Reading a nanobody interface with the toxin RelE

The surface covered by this nanobody lay where helices met strands on RelE, a bacterial addiction module toxin. It combined a patch of nonpolar side chains with threonines, glutamates and lysines.

Target sequence: MKYEIITTNAFKKGLKTAKKRGKDLQKLTGIVETLAQDKQLSAKHKDHALTGNYANTRECHIEPDWLLIYERIEDQLVLILLNTGSHSDLF

Starting nanobody sequence: EVQLVESGGGLVQPGRSLTLSCAASGFTVENAYLGWYRQAPGKQRELVAAIDWIGTKYADSVKGRFTISRDNAKNSIYLQMNSLRPEDTALYYCARSLARFQEDAVDVWGQGTQVTVSS

Residues were numbered sequentially along each chain, not by an antibody scheme. All structures and effects on binding came from computation rather than measurement.

At the start, the binder's first recognition loop, CDR1, met target E4, I5, T7 and K12. CDR2 lay against target F11, L15, L25, L28, T29, V32 and L81. Target E33 was shared by CDR1 and CDR3, and CDR3 also reached target K2 and T29. Each trial made one swap in the running best and was compared with it.

Trial 1 made Y33N in CDR1, where the tyrosine rested against target E33. The variant's predicted affinity for the target decreased, and the starting design remained the running best. No reliable bound arrangement emerged, so the asparagine's contacts were unknown. A short amide probably could not replace the broad surface that the ring offered to the glutamate.

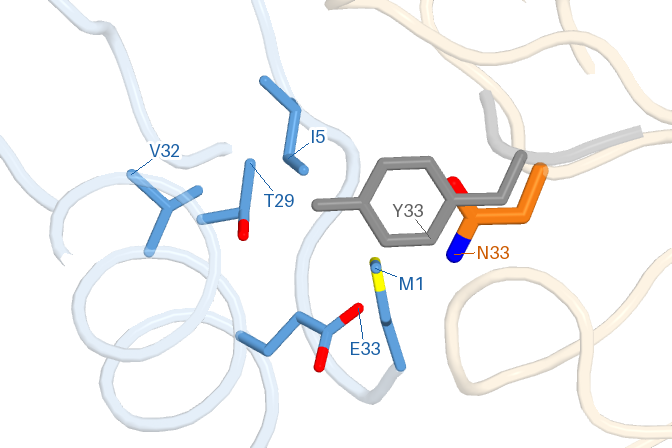
Binder Y33N near target M1, I5, T29, V32 and E33, with the old side chain gray, the new one orange and target residues blue. These views use one predicted model apiece and draw its polar contacts as dashes; only those that persist from model to model count as bonds in the text.

Trial 2 made A99Y in CDR3, at an alanine that only grazed target E33. Introducing it lowered predicted binding, and the swap was dropped. The variant could not be placed on the target with confidence. A large, rigid ring may have been hard to fit beside a glutamate already contacted by binder Y33 and R100.

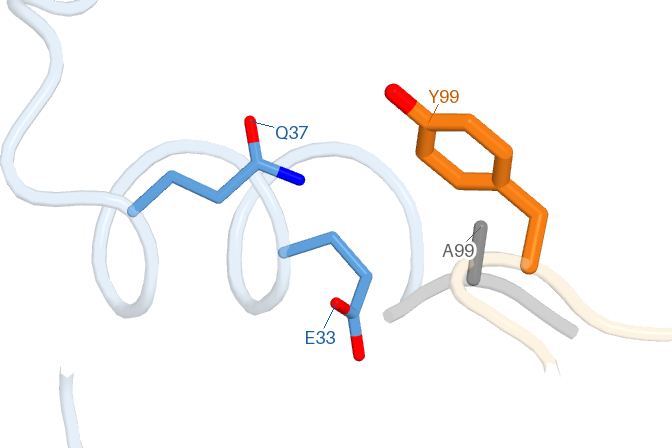
Binder A99Y with target E33 and Q37.

Trial 3 made I54A in CDR2, where the isoleucine sat against target L15, L25 and T29. With this swap the binder's computed affinity slipped, so isoleucine stayed. The new contacts were uncertain, but cutting the side chain back to a methyl group would be expected to give up nonpolar contact with the target's leucines.

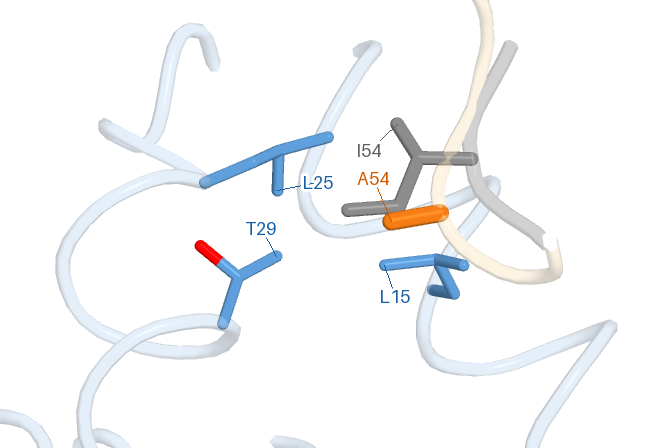
Binder I54A with target L15, L25 and T29.

Trial 4 made T28N in CDR1. The threonine formed hydrogen bonds to target E4 through both its backbone and its side chain. The prediction marked T28N as a loser for binding, and it was set aside. No dependable complex was obtained. Asparagine can also donate hydrogen bonds, but its donor sits farther from the backbone, which may have spoiled the geometry.

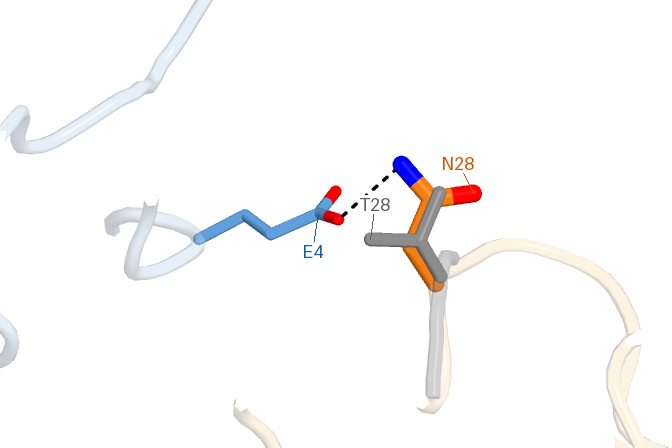
Binder T28N beside target E4.

Trial 5 made R100P in CDR3. The arginine leaned on target T29, while its backbone formed a hydrogen bond to target E33. Edited this way, the binder was predicted to bind less strongly, and the swap was not kept. Its position on the target was unresolved. Proline lacks a backbone amide hydrogen and restricts loop shape, and either property could have disturbed the bond to the glutamate.

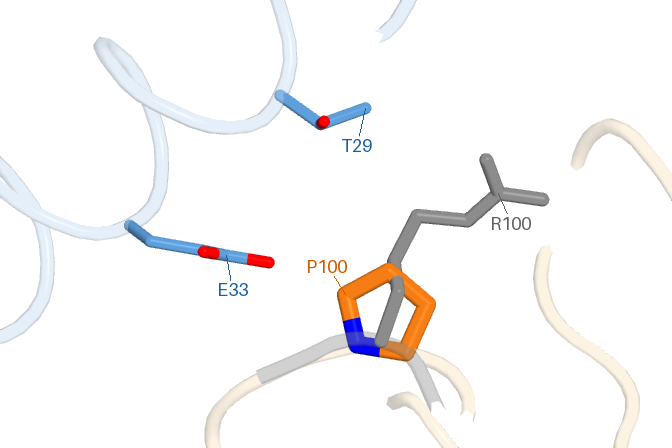
Binder R100P, overlaid on the earlier design's pose, with target T29 and E33.

Trial 6 made R100K, exchanging the arginine beside target T29 and E33 for another positive residue. Predicted affinity worsened, so arginine remained. The lysine's contacts could not be assigned reliably. Positive charge alone was apparently insufficient here, and arginine's longer reach or flat guanidinium group may have mattered.

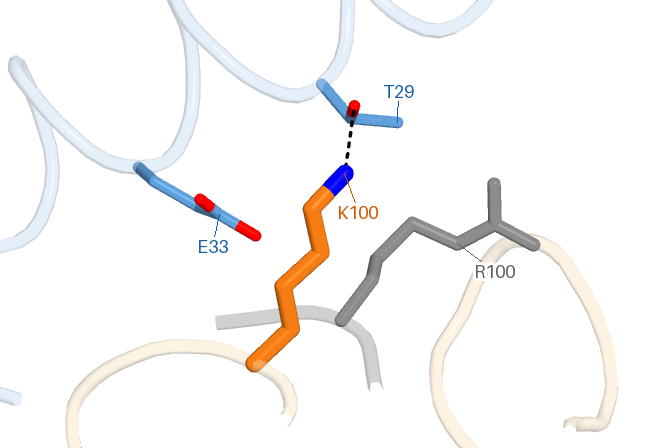
Binder R100K with target T29 and E33.

Trial 7 made R100H, putting a small ring where the arginine met target T29 and E33. The variant's modelled affinity decreased, leaving the running best unchanged. There was no trustworthy complex to inspect. Histidine is shorter than arginine and mostly uncharged at neutral pH, so it probably could not lie along the target helix in the same way.

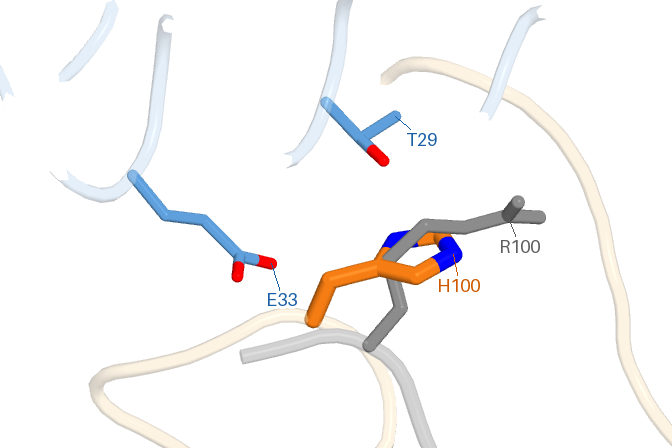
Binder R100H with target T29 and E33.

Trial 8 made A99K, at the CDR3 alanine that just brushed target E33. Introducing it raised predicted binding, and this variant became the running best. The lysine lay against target E33, and in this design binder Y33 also formed a hydrogen bond to that glutamate. A flexible, positive side chain plausibly suited the acidic site better than small alanine or rigid tyrosine, although the modelled contact was packing and not a salt bridge.

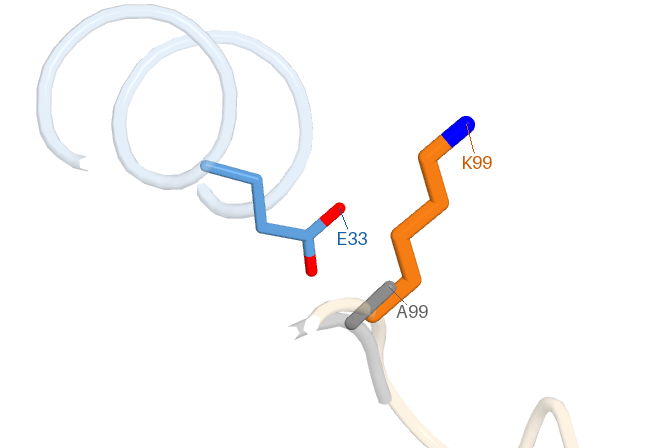
Binder A99K beside target E33.

Trial 9 made I54E in the design carrying A99K. Here the isoleucine touched target L15 and T29, and its backbone formed a hydrogen bond to target K19. With the swap, computed affinity fell steeply, and it was discarded. No convincing binding mode was found. Placing a carboxylate against a nonpolar patch probably cost more than any attraction to target K19 could repay.

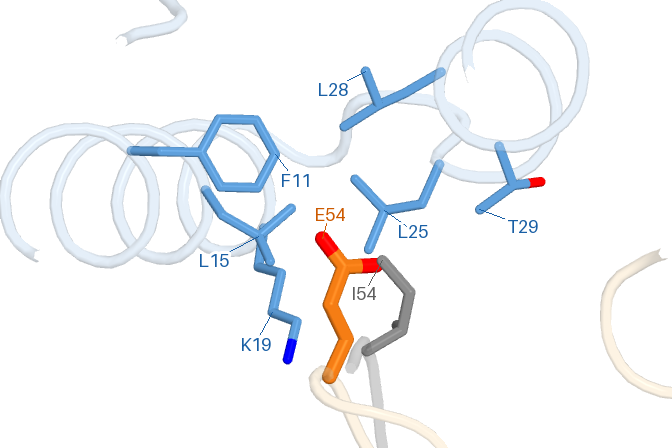
Binder I54E, overlaid on the earlier design's pose, with target F11, L15, K19, L25, L28 and T29.

Trial 10 made I54P, again replacing the residue that met target L15, K19 and T29. The prediction made it a heavy loser for binding, so isoleucine stayed. The variant's placement was uncertain. Proline is largely nonpolar, but its ring folds back onto the backbone, so it may have both shortened the reach of this position and distorted CDR2.

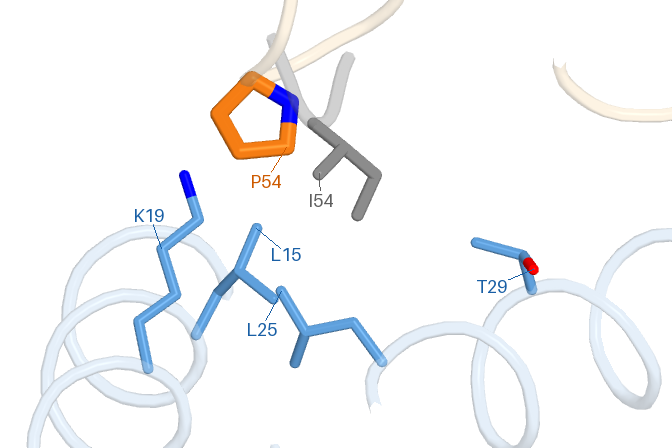
Binder I54P, overlaid on the earlier design's pose, with target L15, K19, L25 and T29.

Trial 11 made Y33A, at the tyrosine that now both pressed against target E33 and hydrogen bonded to it. The edited binder was expected to bind less strongly, and tyrosine was retained. The alanine made no lasting contact with the target. Losing the ring and its hydroxyl together was the likely cause.

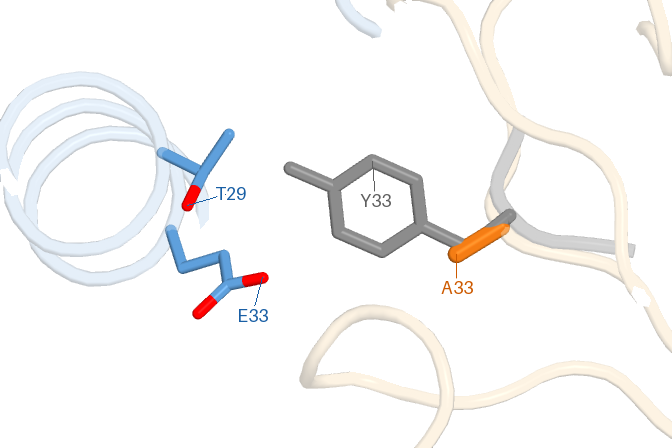
Binder Y33A with target T29 and E33.

Trial 12 made Y33V, putting a branched aliphatic residue in place of the same partner of target E33. Predicted affinity worsened greatly, and the swap was rejected. The valine's contacts could not be established. Like asparagine and alanine, it lacked tyrosine's ring and reach, and its branching next to the backbone may have added a poor fit.

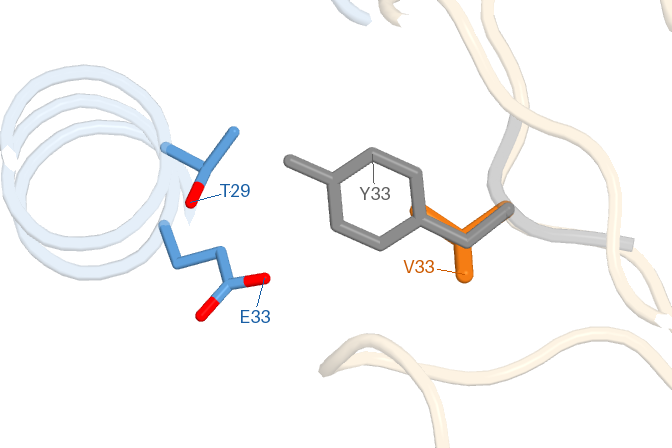
Binder Y33V with target T29 and E33.

Trial 13 made R100I, where the arginine still lay on target T29 with its backbone bonded to target E33. The variant's computed affinity decreased sharply, and arginine was kept. No reliable complex emerged. Taken with proline, lysine and histidine, the result suggested a need for arginine's particular length and polar tip, although its modelled contacts did not fully explain that preference.

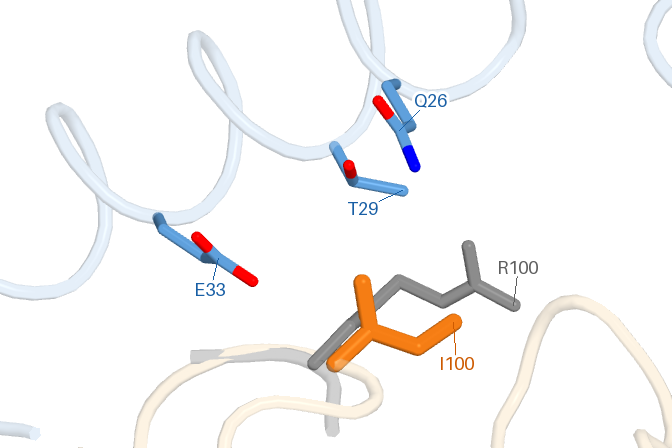
Binder R100I with target Q26, T29 and E33.

Trial 14 made I54D, at the CDR2 contact with target L15, K19 and T29. Introducing it lowered predicted binding by a large margin, so it was not carried forward. The bound arrangement remained unclear. As with glutamate, the likely problem was a charge that had to shed water to approach a nonpolar surface.

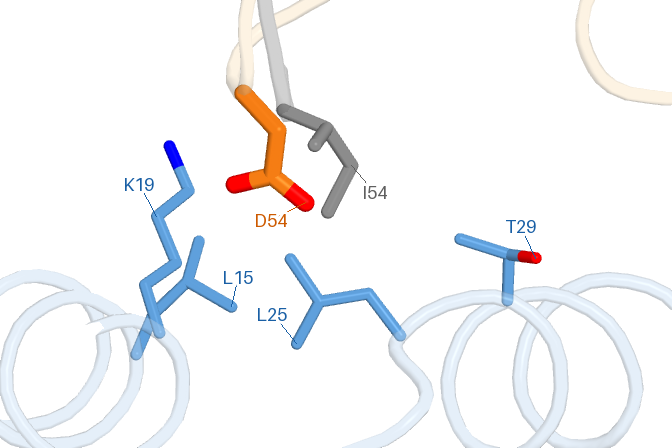
Binder I54D, overlaid on the earlier design's pose, with target L15, K19, L25 and T29.

Trial 15 made L98M in CDR3, where the leucine of the running best touched target M1. With this swap, predicted affinity was roughly preserved, and the running best kept its leucine. Methionine also touched target M1, and it added packing and a backbone hydrogen bond to target Q37. These extra contacts brought no clear benefit, perhaps because ordering a more flexible side chain offset them.

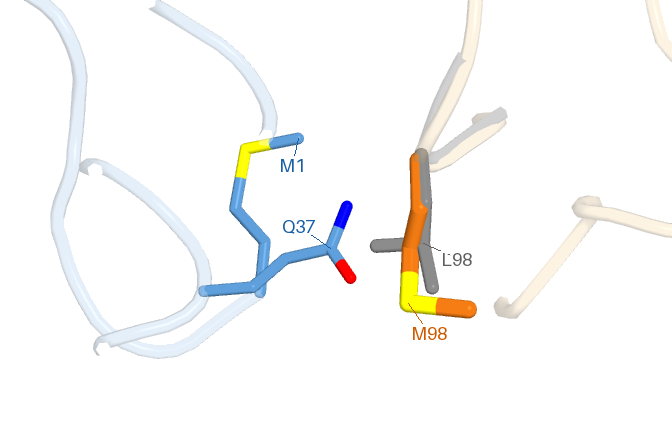
Binder L98M with target M1 and Q37.

Trial 16 made W53Y in CDR2. The tryptophan nestled among target F11, L15, L28, T29, V32 and L81. The prediction marked W53Y as a winner for binding, and it joined A99K in the running best. Tyrosine kept contact with target F11, T29 and L81, gave up L15, L28 and V32, and reached I5 and T7 on the target's strand. Binder N31 also regained the packing against target T7 that it had shown at the start. The smaller ring, with its polar hydroxyl, may have fitted the boundary between helices and strand better and let CDR1 settle closer.

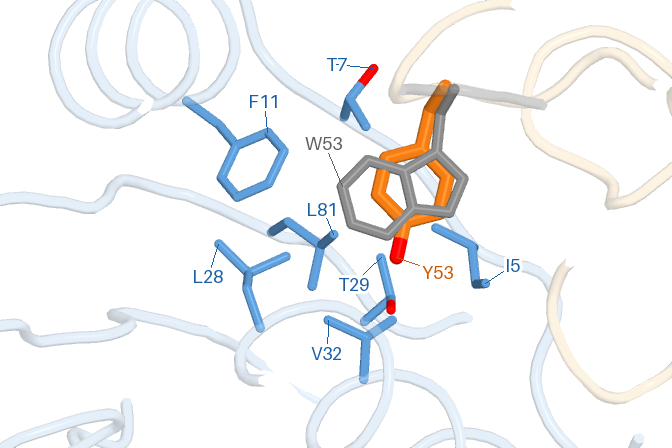
Binder W53Y with target I5, T7, F11, L28, T29, V32 and L81.

Trial 17 made I54W in the W53Y+A99K design, where the isoleucine rested on target L15 and T29. Edited this way, the binder was predicted to bind far less strongly, and the swap was dropped. It could not be positioned with confidence. Tryptophan was probably too bulky, which, together with the other swaps here, suggested that the site selected for size and shape as well as nonpolar character.

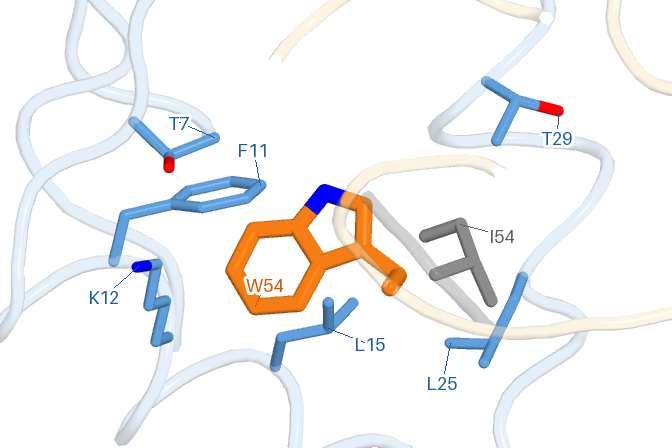
Binder I54W, overlaid on the earlier design's pose, with target T7, F11, K12, L15, L25 and T29.

Trial 18 made F101M in CDR3, at a phenylalanine with no persistent contact with the target. Predicted affinity improved, and the swap entered the running best. Methionine had no consistent partner on the target either, so the contacts did not explain the gain. An indirect effect on the shape of CDR3 was one possibility.

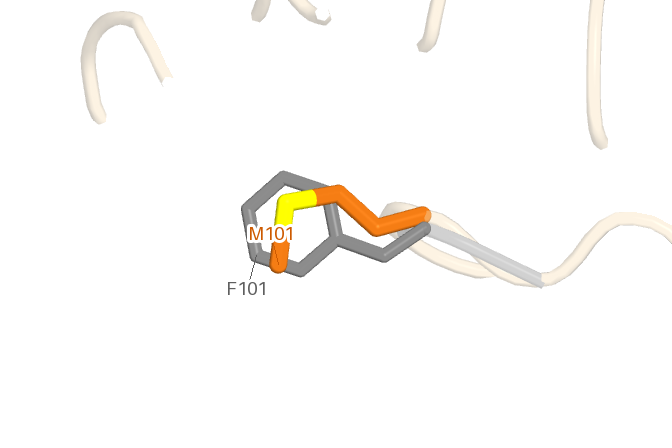
Binder F101M, with no target residue close enough to be drawn.

The best design overall was W53Y+A99K+F101M. Its predicted binding ranked far above that of the starting design, and its interface was modelled with moderate confidence.

Final nanobody sequence: EVQLVESGGGLVQPGRSLTLSCAASGFTVENAYLGWYRQAPGKQRELVAAIDYIGTKYADSVKGRFTISRDNAKNSIYLQMNSLRPEDTALYYCARSLKRMQEDAVDVWGQGTQVTVSS

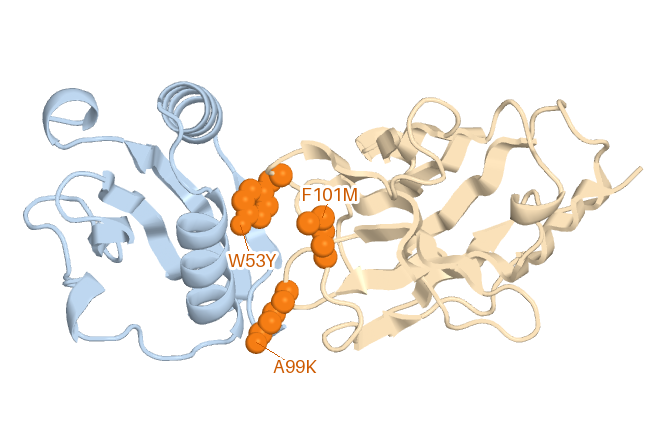
The whole final complex, with the target pale blue, the binder pale orange and the side chains changed by W53Y+A99K+F101M as orange spheres.

For this surface of RelE, the predictions favored closely fitted side chains in CDR2. Tyrosine was preferred to tryptophan at binder position 53, where it spanned target I5, T7, F11 and T29. Binder position 54 called for a medium-sized nonpolar side chain against target L15 and T29, and isoleucine outranked every replacement tried. Along the target's strand, the favored design used the short hydroxyl side chain of binder T28 to bond with target E4. Binder N31 bonded with target I5 and T7, though it was never varied.

Around target E33, the predictions favored a tyrosine at binder position 33, a flexible, positive lysine at 99 and an arginine at 100, which also covered target T29. Binder position 98 accepted leucine or methionine beside target M1, and methionine was preferred to phenylalanine at binder position 101 without a direct contact to account for it. The binder changes they argued against were acidic, tiny or oversized residues or proline at 54, smaller nonaromatic residues at 33, asparagine at 28, tyrosine at 99, and every tested substitute for arginine at 100, even lysine.